# Side-chain preferences of a minibinder against a HEPN domain-containing protein

Target, a HEPN domain-containing protein or one domain of it: MASQRTCDAVIIAGRMSKANEFFDAAGHLGDEMPNAAGDLYVDAGVAASDVICCLRLGVHSNTGNHAEAAALLKRADSGSERHLNTLLNLKNKAAYTHQHLTSAELKRMTRAAQHLVEAARLALASRG

Starting minibinder, 64 residues: QTLEEIKRISKSAIGTLIQWLEAGAELAEKAAKGDGQAKIDAEDAVRDAKEMLNLYLAFLKTLQ

Predicted complex (target, then binder):
């Protein structure tokens, strides 16, 4: 299987829908379930990154490899890569420790995911 | 590209950048009290709002 997948309108719409759903669900969970909310923010950010990559490059990452996904996003929109890295770094930190995400860490994840989701929405709206 | 979609997208993007600027202002108050991390966080929030504004301006340029 190739490390990248070509895109069509169905793939783009589906990824955008998942990005919106995951972001909204993470916000609903909030600080009560910070690790679950954080994981959903990562999922929202990855789905949004796929939309951006599809619209700018015609492909998106197909491997689940976070470094490859971030590198592809950097090619599609270098300003967005930082936000995906924030999400992935905080997920990795939580996975390597027995500590829960703090409220401050979750706020940083929220803003990073929100940026990616809004950037994807704007990119999709602009392609018309 | 319906009018209703344009309104929703505009409210979301503008609302988001306003929210981040307000967060930056709140963090700036903490930074003035000596919280060095709040200063960094305020600068990040304002930078993120600036980036969002630029994305929204680009979207506006696609409208006919």
């Amino acid at each position: 299987m190739a490390s990248q997948r070509t895109c069509d309108a169905v793939i783009i719409a589906g990824r955008m829908s998942k990005a919106n759903e995951f972001f909204d669900a993470a916000g609903h969970l909030g600080d009560e379930m910070p690790n679950a909310a954080g994981d959903l923010y990562v999922d929202a950010g990855v789905a949004a990154s796929d939309v951006i990559c599809c619209l700018r490059l015609g492909v998106h990452s197909n491997t689940g490899n976070h470094a490859e996904a971030a590198a592809l996003l950097k090619r599609a929109d270098s300003g967005s890569e930082r936000h995906l890295n924030t999400l992935l770094n905080l997920k990795n930190k939580a996975a390597y420790t027995h500590q829960h995400l703090t409220s401050a860490e979750l706020k940083r994840m929220t803003r990073a995911a929100q940026h990616l989701v809004e950037a994807a929405r704007l990119a999709l709206a602009s392609r018309g | 590209q319906t009018l209703e979609e344009i309104k929703r997208i505009s409210k979301s993007a503008i609302g988001t950048l306003i929210q981040w600027l307000e967060a930056g202002a709140e963090l700036a108050e903490k930074a003035a009290k000596g919280d060095g991390q709040a200063k960094i966080d305020a600068e990040d929030a304002v930078r993120d709002a600036k980036e969002m504004l630029n994305l929204y301006l680009a979207f506006l340029k696609t409208l006919q």

The target site is mostly helical. It runs from a basic patch (R82, R108, R111), past polar residues (H83, Q114, H115, E118, R121), to a largely nonpolar stretch (A119, L122, A125). The binder meets it with two helices: helix 1 contributes S12, A13, T16 and W20, and helix 2 contributes R47, D48, E51, M52, L55, F59 and T62.

All structures and changes in binding described here are computed, not measured. Each variant makes one replacement in the binder and is compared with the current lead, initially the starting design.

## The central interface and the basic patch

E51R reverses the charge of a glutamate that forms a salt bridge with target R82, hydrogen-bonds to H83 and rests against H115. Predicted affinity is about the same, and the replacement is not kept. The arginine pairs with target D77 and lies against G79 and H115, so a new charge partner probably offsets the lost one.

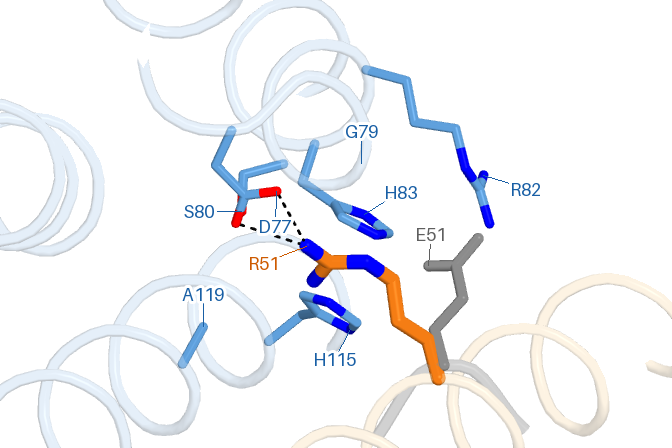
E51R, with the old side chain in gray, the new one in orange and target residues, including D77, G79, R82, H83 and H115, in blue. In every panel, a dashed line is a polar contact in that particular model; the text follows the consensus of the predictions, so the two can differ.

M52L puts a branched side chain in place of a methionine lying against target H115 and E118. The change is predicted to be harmless but brings no gain, so methionine stays. Leucine only grazes target H115, E118 and L122, suggesting that the exact fit of methionine is not essential.

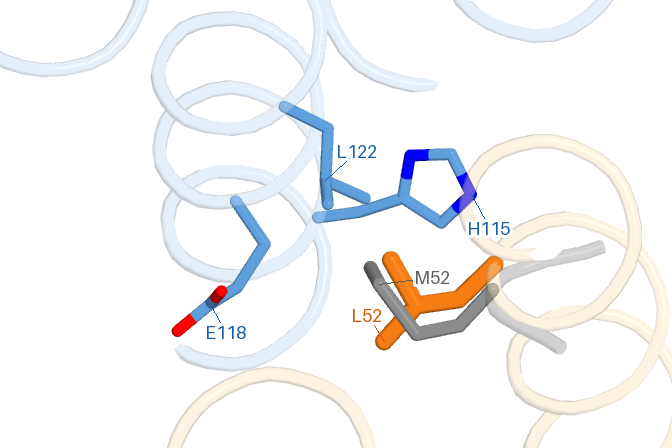
M52L beside target H115, E118 and L122.

D44E lengthens a helix 2 aspartate that scarcely reaches target R111. Predicted affinity is essentially unchanged, and D44 is retained. The glutamate forms salt bridges with target R108 and R111, whose benefit may be cancelled by the cost of desolvating and ordering flexible charged groups.

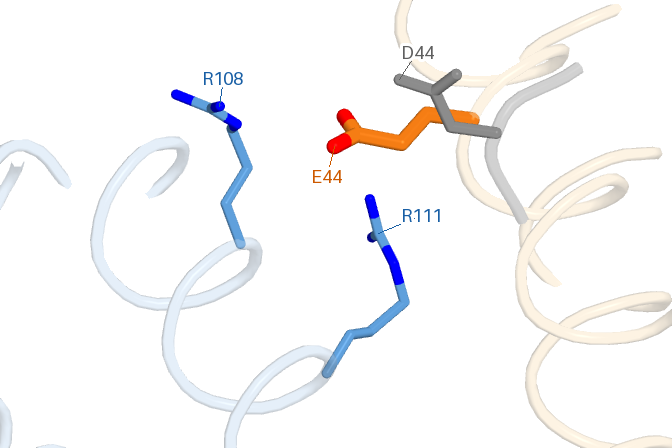
D44E with target R108 and R111.

On helix 1, T16L removes a hydroxyl from a residue that touches and hydrogen-bonds to target Q114. The calculation has no clear preference, leaving the current lead in place. Leucine contacts target Q114 and E118, but the hydrogen bonds from binder S12 to target R121 and from binder W20 to target Q114 also disappear. Added packing may roughly balance the lost polar contacts.

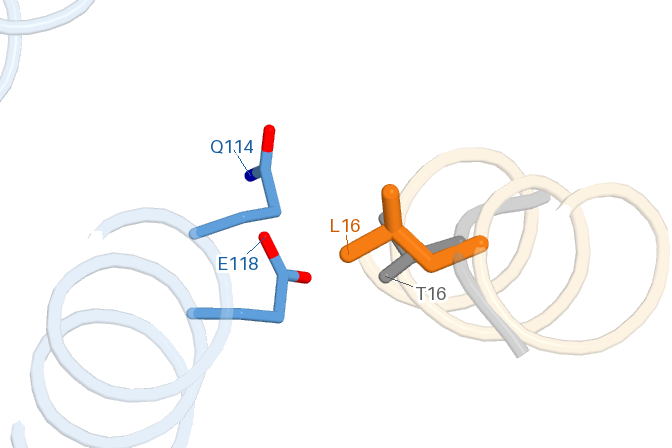
T16L next to target Q114 and E118.

D48K places a positive charge where aspartate forms salt bridges with target R82 and R111. Predicted affinity falls sharply, and the variant is dropped. It has no reliable bound structure, but a long, positive side chain plausibly suffers both crowding and repulsion among these arginines.

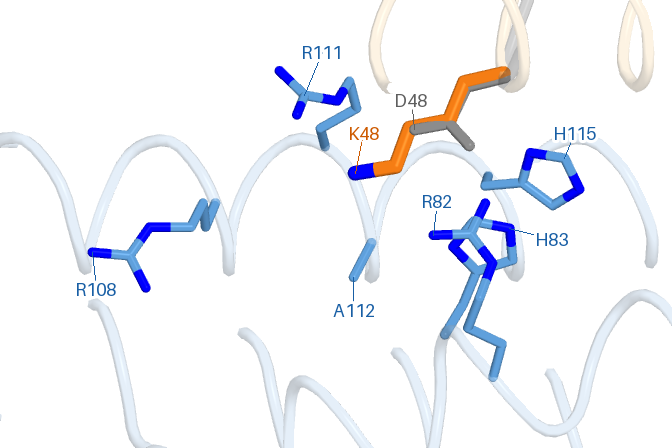
D48K laid onto the earlier design's pose, near target R82, H83, R108, R111 and H115.

M52N substitutes a short amide for the methionine that contacts target H115 and E118. This is expected to hurt and is not adopted. The binder cannot be placed with confidence, although the contrast with leucine suggests that the position needs nonpolar bulk.

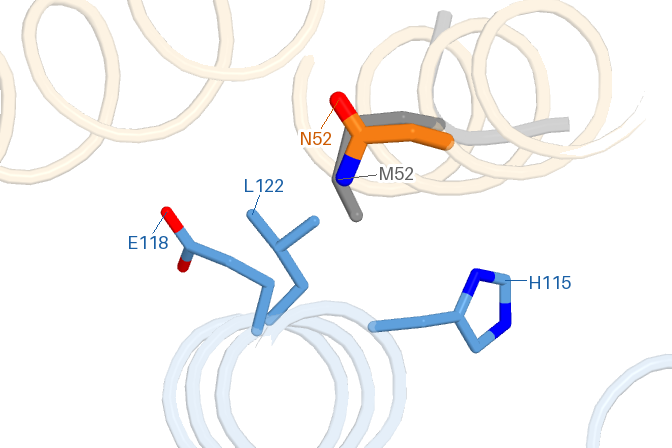
M52N with target H115, E118 and L122.

D48Q exchanges the aspartate paired with target R82 and R111 for a longer, neutral amide. The calculation strongly disfavors it, and the current lead stands. No dependable binding geometry emerges. Glutamine and lysine both add length and remove the negative charge, so these variants alone cannot separate the two effects.

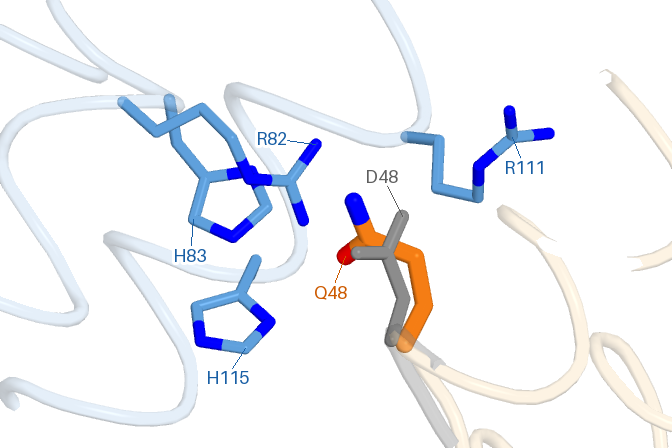
D48Q superimposed on the earlier design's pose, with target R82, H83, R111 and H115.

## Helix 2 opposite target L122 and R82

F59Y adds a hydroxyl to the ring that sits against target L122 and A125. Predicted affinity rises, and this variant becomes the current lead. Tyrosine stays on target L122, while binder L55 gains contact with target E118 and L122 and binder D44 pairs with target R108. Some helix 1 contacts are lost. The hydroxyl has no evident partner, so the benefit may come from a subtly different seating of helix 2.

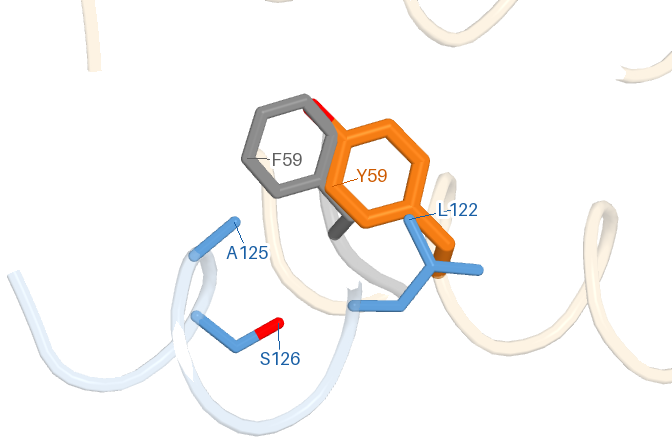
F59Y beside target L122, A125 and S126.

E51T puts a short, β-branched residue in place of the glutamate bonded to target R82 and H83. Predicted affinity is much lower, so E51 stays. Threonine touches target H115, and the binder shifts, losing the hydrogen bond from its T16 to target Q114. Unlike glutamate or arginine, threonine presumably cannot reach a charged partner.

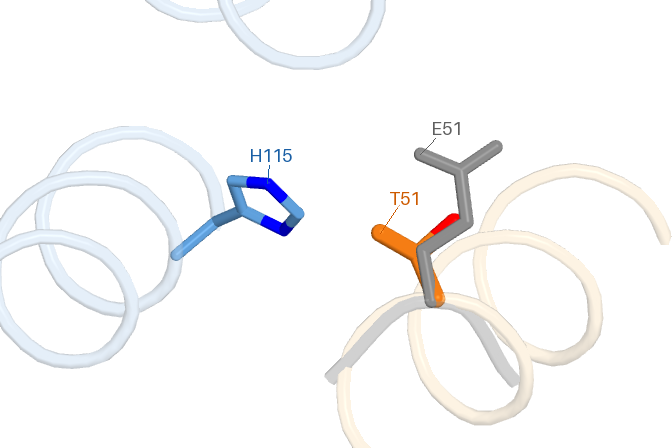
E51T near target H115, with the old binder laid onto the new pose.

E51P introduces proline at the same link to target R82 and H83. It is predicted to be very harmful and is discarded. The bound arrangement is uncertain, but proline removes the charge and lacks a backbone NH, so it probably also distorts helix 2.

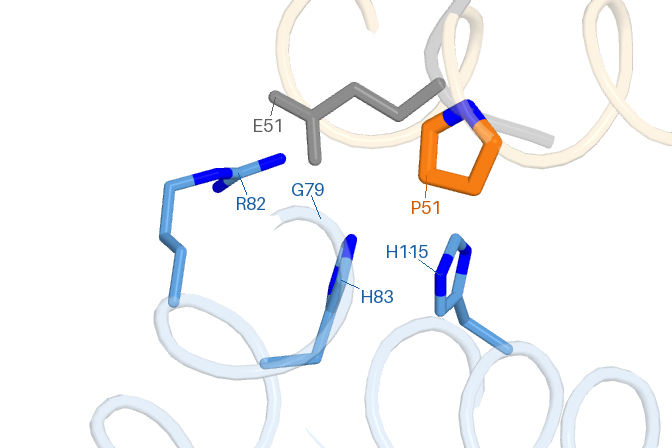
E51P laid onto the earlier design's pose, with target G79, R82, H83 and H115.

## The binder's N-terminus and the nonpolar stretch

Q1M replaces the binder's first residue, which in the current lead touches target A125 and hydrogen-bonds to its backbone. Predicted affinity drops steeply, and glutamine is kept. Methionine still touches A125 but loses the hydrogen bond, and the salt bridge from binder D44 to target R108 also goes. Either loss could contribute.

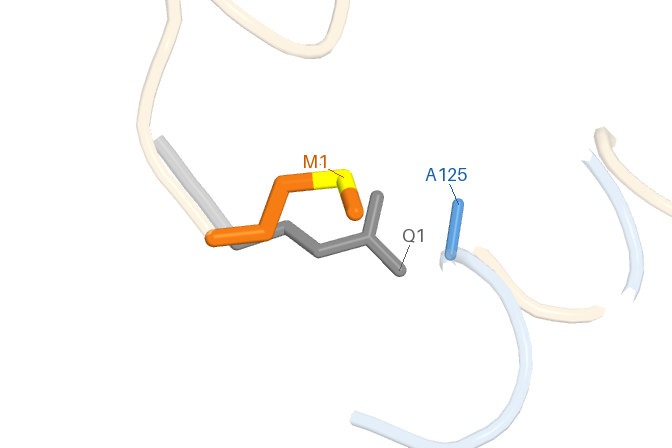
Q1M at target A125, with the old binder overlaid on the new pose.

Q1W puts a large aromatic ring in place of that same glutamine at target A125. The variant is strongly disfavored by the calculation and set aside. Tryptophan also contacts A125 without the backbone bond, and binder D44 again loses target R108. Nonpolar contact seems a poor substitute for the amide, though the contacts do not fully explain so large an effect at a chain end.

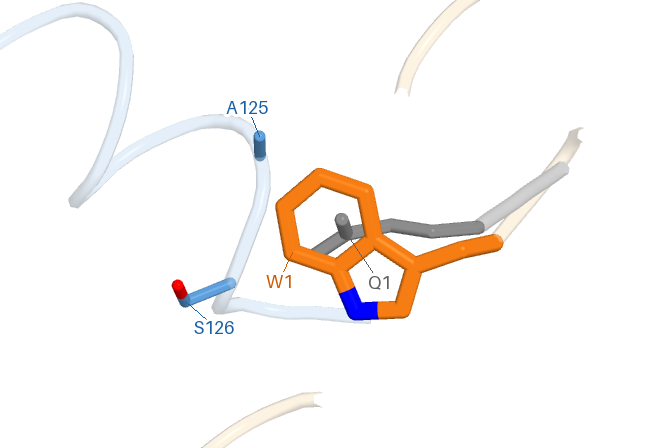
Q1W with target A125 and S126.

L55Q introduces a polar group where leucine lies against target H115, E118, A119 and L122. Predicted affinity is lower, and leucine remains. Of those neighbors, glutamine keeps only A119, probably because an amide is poorly suited to covering this largely nonpolar surface.

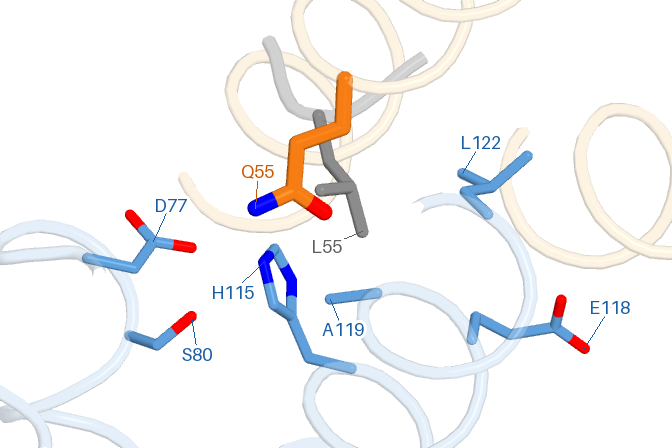
L55Q among target residues including H115, E118, A119 and L122.

## Around target H83 and H115

D48S trades the aspartate bridging target R82 and R111 for a small, neutral side chain. Predicted affinity rises greatly, and the variant, which also carries F59Y, becomes the current lead. Serine hydrogen-bonds to target R82 and H83, and the binder repositions. Its S12 regains target R121, while its A13 touches target L122 and makes a backbone hydrogen bond to E118. Negative charge thus appears dispensable here: a small residue may permit a fit that lysine and glutamine obstruct.

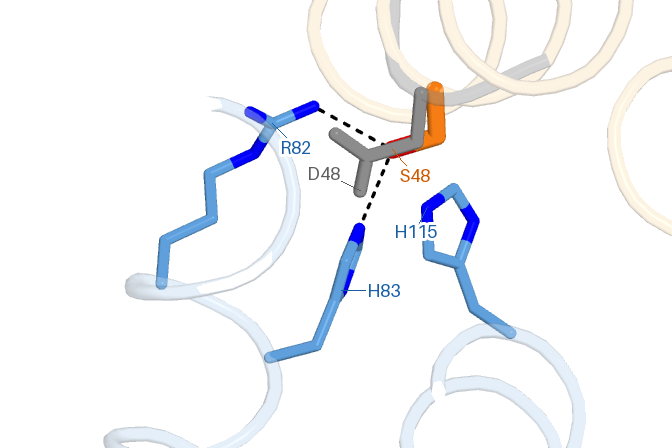
D48S with target R82, H83 and H115, the old binder laid onto the new pose.

E51D shortens the glutamate that now touches target G79 and pairs with R82. The replacement is predicted to be harmful and is not carried forward. Aspartate keeps the salt bridge and hydrogen-bonds to target H83, but binder A13 and Q19 lose their bonds to target E118 and Q114. Accommodating the shorter reach may compromise the placement of helix 1.

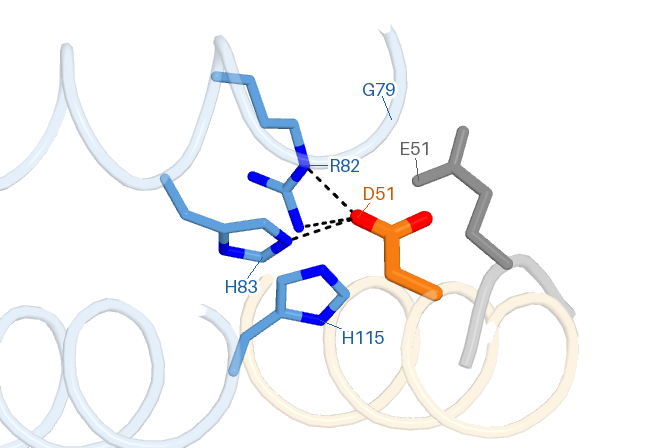
E51D beside target G79, R82, H83 and H115.

S48T adds a methyl group to the serine bonded to target R82 and H83. This is expected to hurt considerably, so serine is retained. Threonine keeps the bond to R82 but lies against target H83 and H115 without bonding to either, and binder W20 loses its hydrogen bond to H115. The space seems too tight for a β-branched residue.

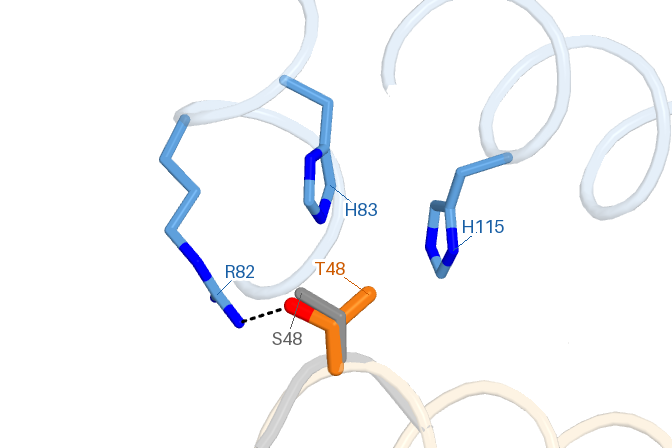
S48T next to target R82, H83 and H115.

W20L reduces a bulky helix 1 residue that contacts target H83, R111 and H115 and hydrogen-bonds to H115. The calculation favors it, and L20 joins S48 and Y59 in the current lead. Leucine touches only target R111, while binder Q37 and D41 gain contact with target R108. The smaller side chain may let that end of helix 2 settle against the target. This apparently outweighs the lost bond from binder T16 to target Q114 and the approach of binder K30 to the like-charged target K107.

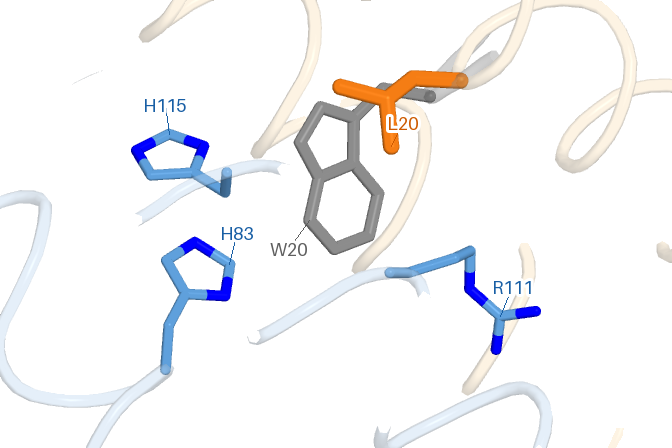
W20L with target H83, R111 and H115.

M52G removes the side chain resting on target H115 and E118. Predicted affinity falls, and methionine is kept. Glycine makes only marginal contact with target H115 and L122, and likely both leaves a gap and makes the helix less stable.

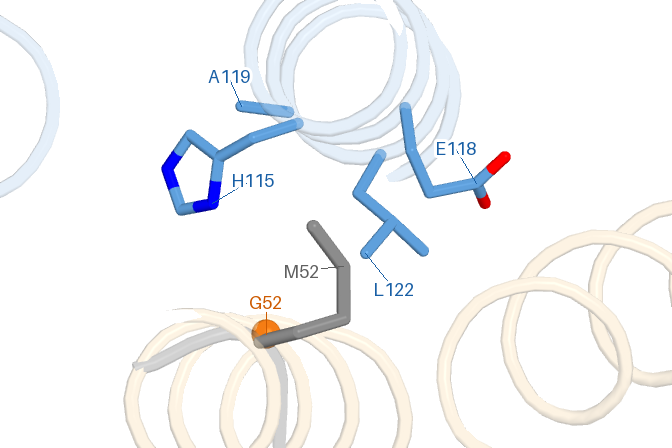
M52G near target H115, E118, A119 and L122.

## The whole interface

The best design overall combines W20L, D48S and F59Y, and its predicted affinity is much higher than that of the start. Its interface is modelled with confidence.

Final sequence: QTLEEIKRISKSAIGTLIQLLEAGAELAEKAAKGDGQAKIDAEDAVRSAKEMLNLYLAYLKTLQ

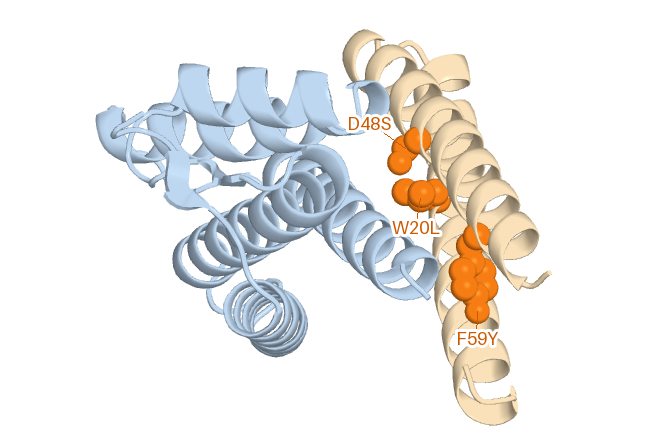
The final complex, with the target in pale blue, the binder in pale orange and the side chains that differ from the start as orange spheres.

Near the target's basic patch and histidines, the predictions favor fit over additional salt bridges. Binder position 48 does best with a small, unbranched polar residue, serine, which in the final model hydrogen-bonds to target H115. Position 51 prefers a long, charged side chain: glutamate reaches target R82, and arginine, tried only in the starting design, does about as well. At position 20, leucine against target R111 is preferred to tryptophan.

Toward target A119, L122 and A125, the predictions favor nonpolar bulk at binder position 52, leucine at 55, tyrosine at 59, and a glutamine at position 1 that can bond to the target backbone. Binder S12, A13 and Q19 add modelled hydrogen bonds along target Q114, E118 and R121, though no variant tests them directly. The calculations argue against long or β-branched residues at 48, short residues or proline at 51, amides at 52 or 55, glycine at 52, and large nonpolar residues at position 1.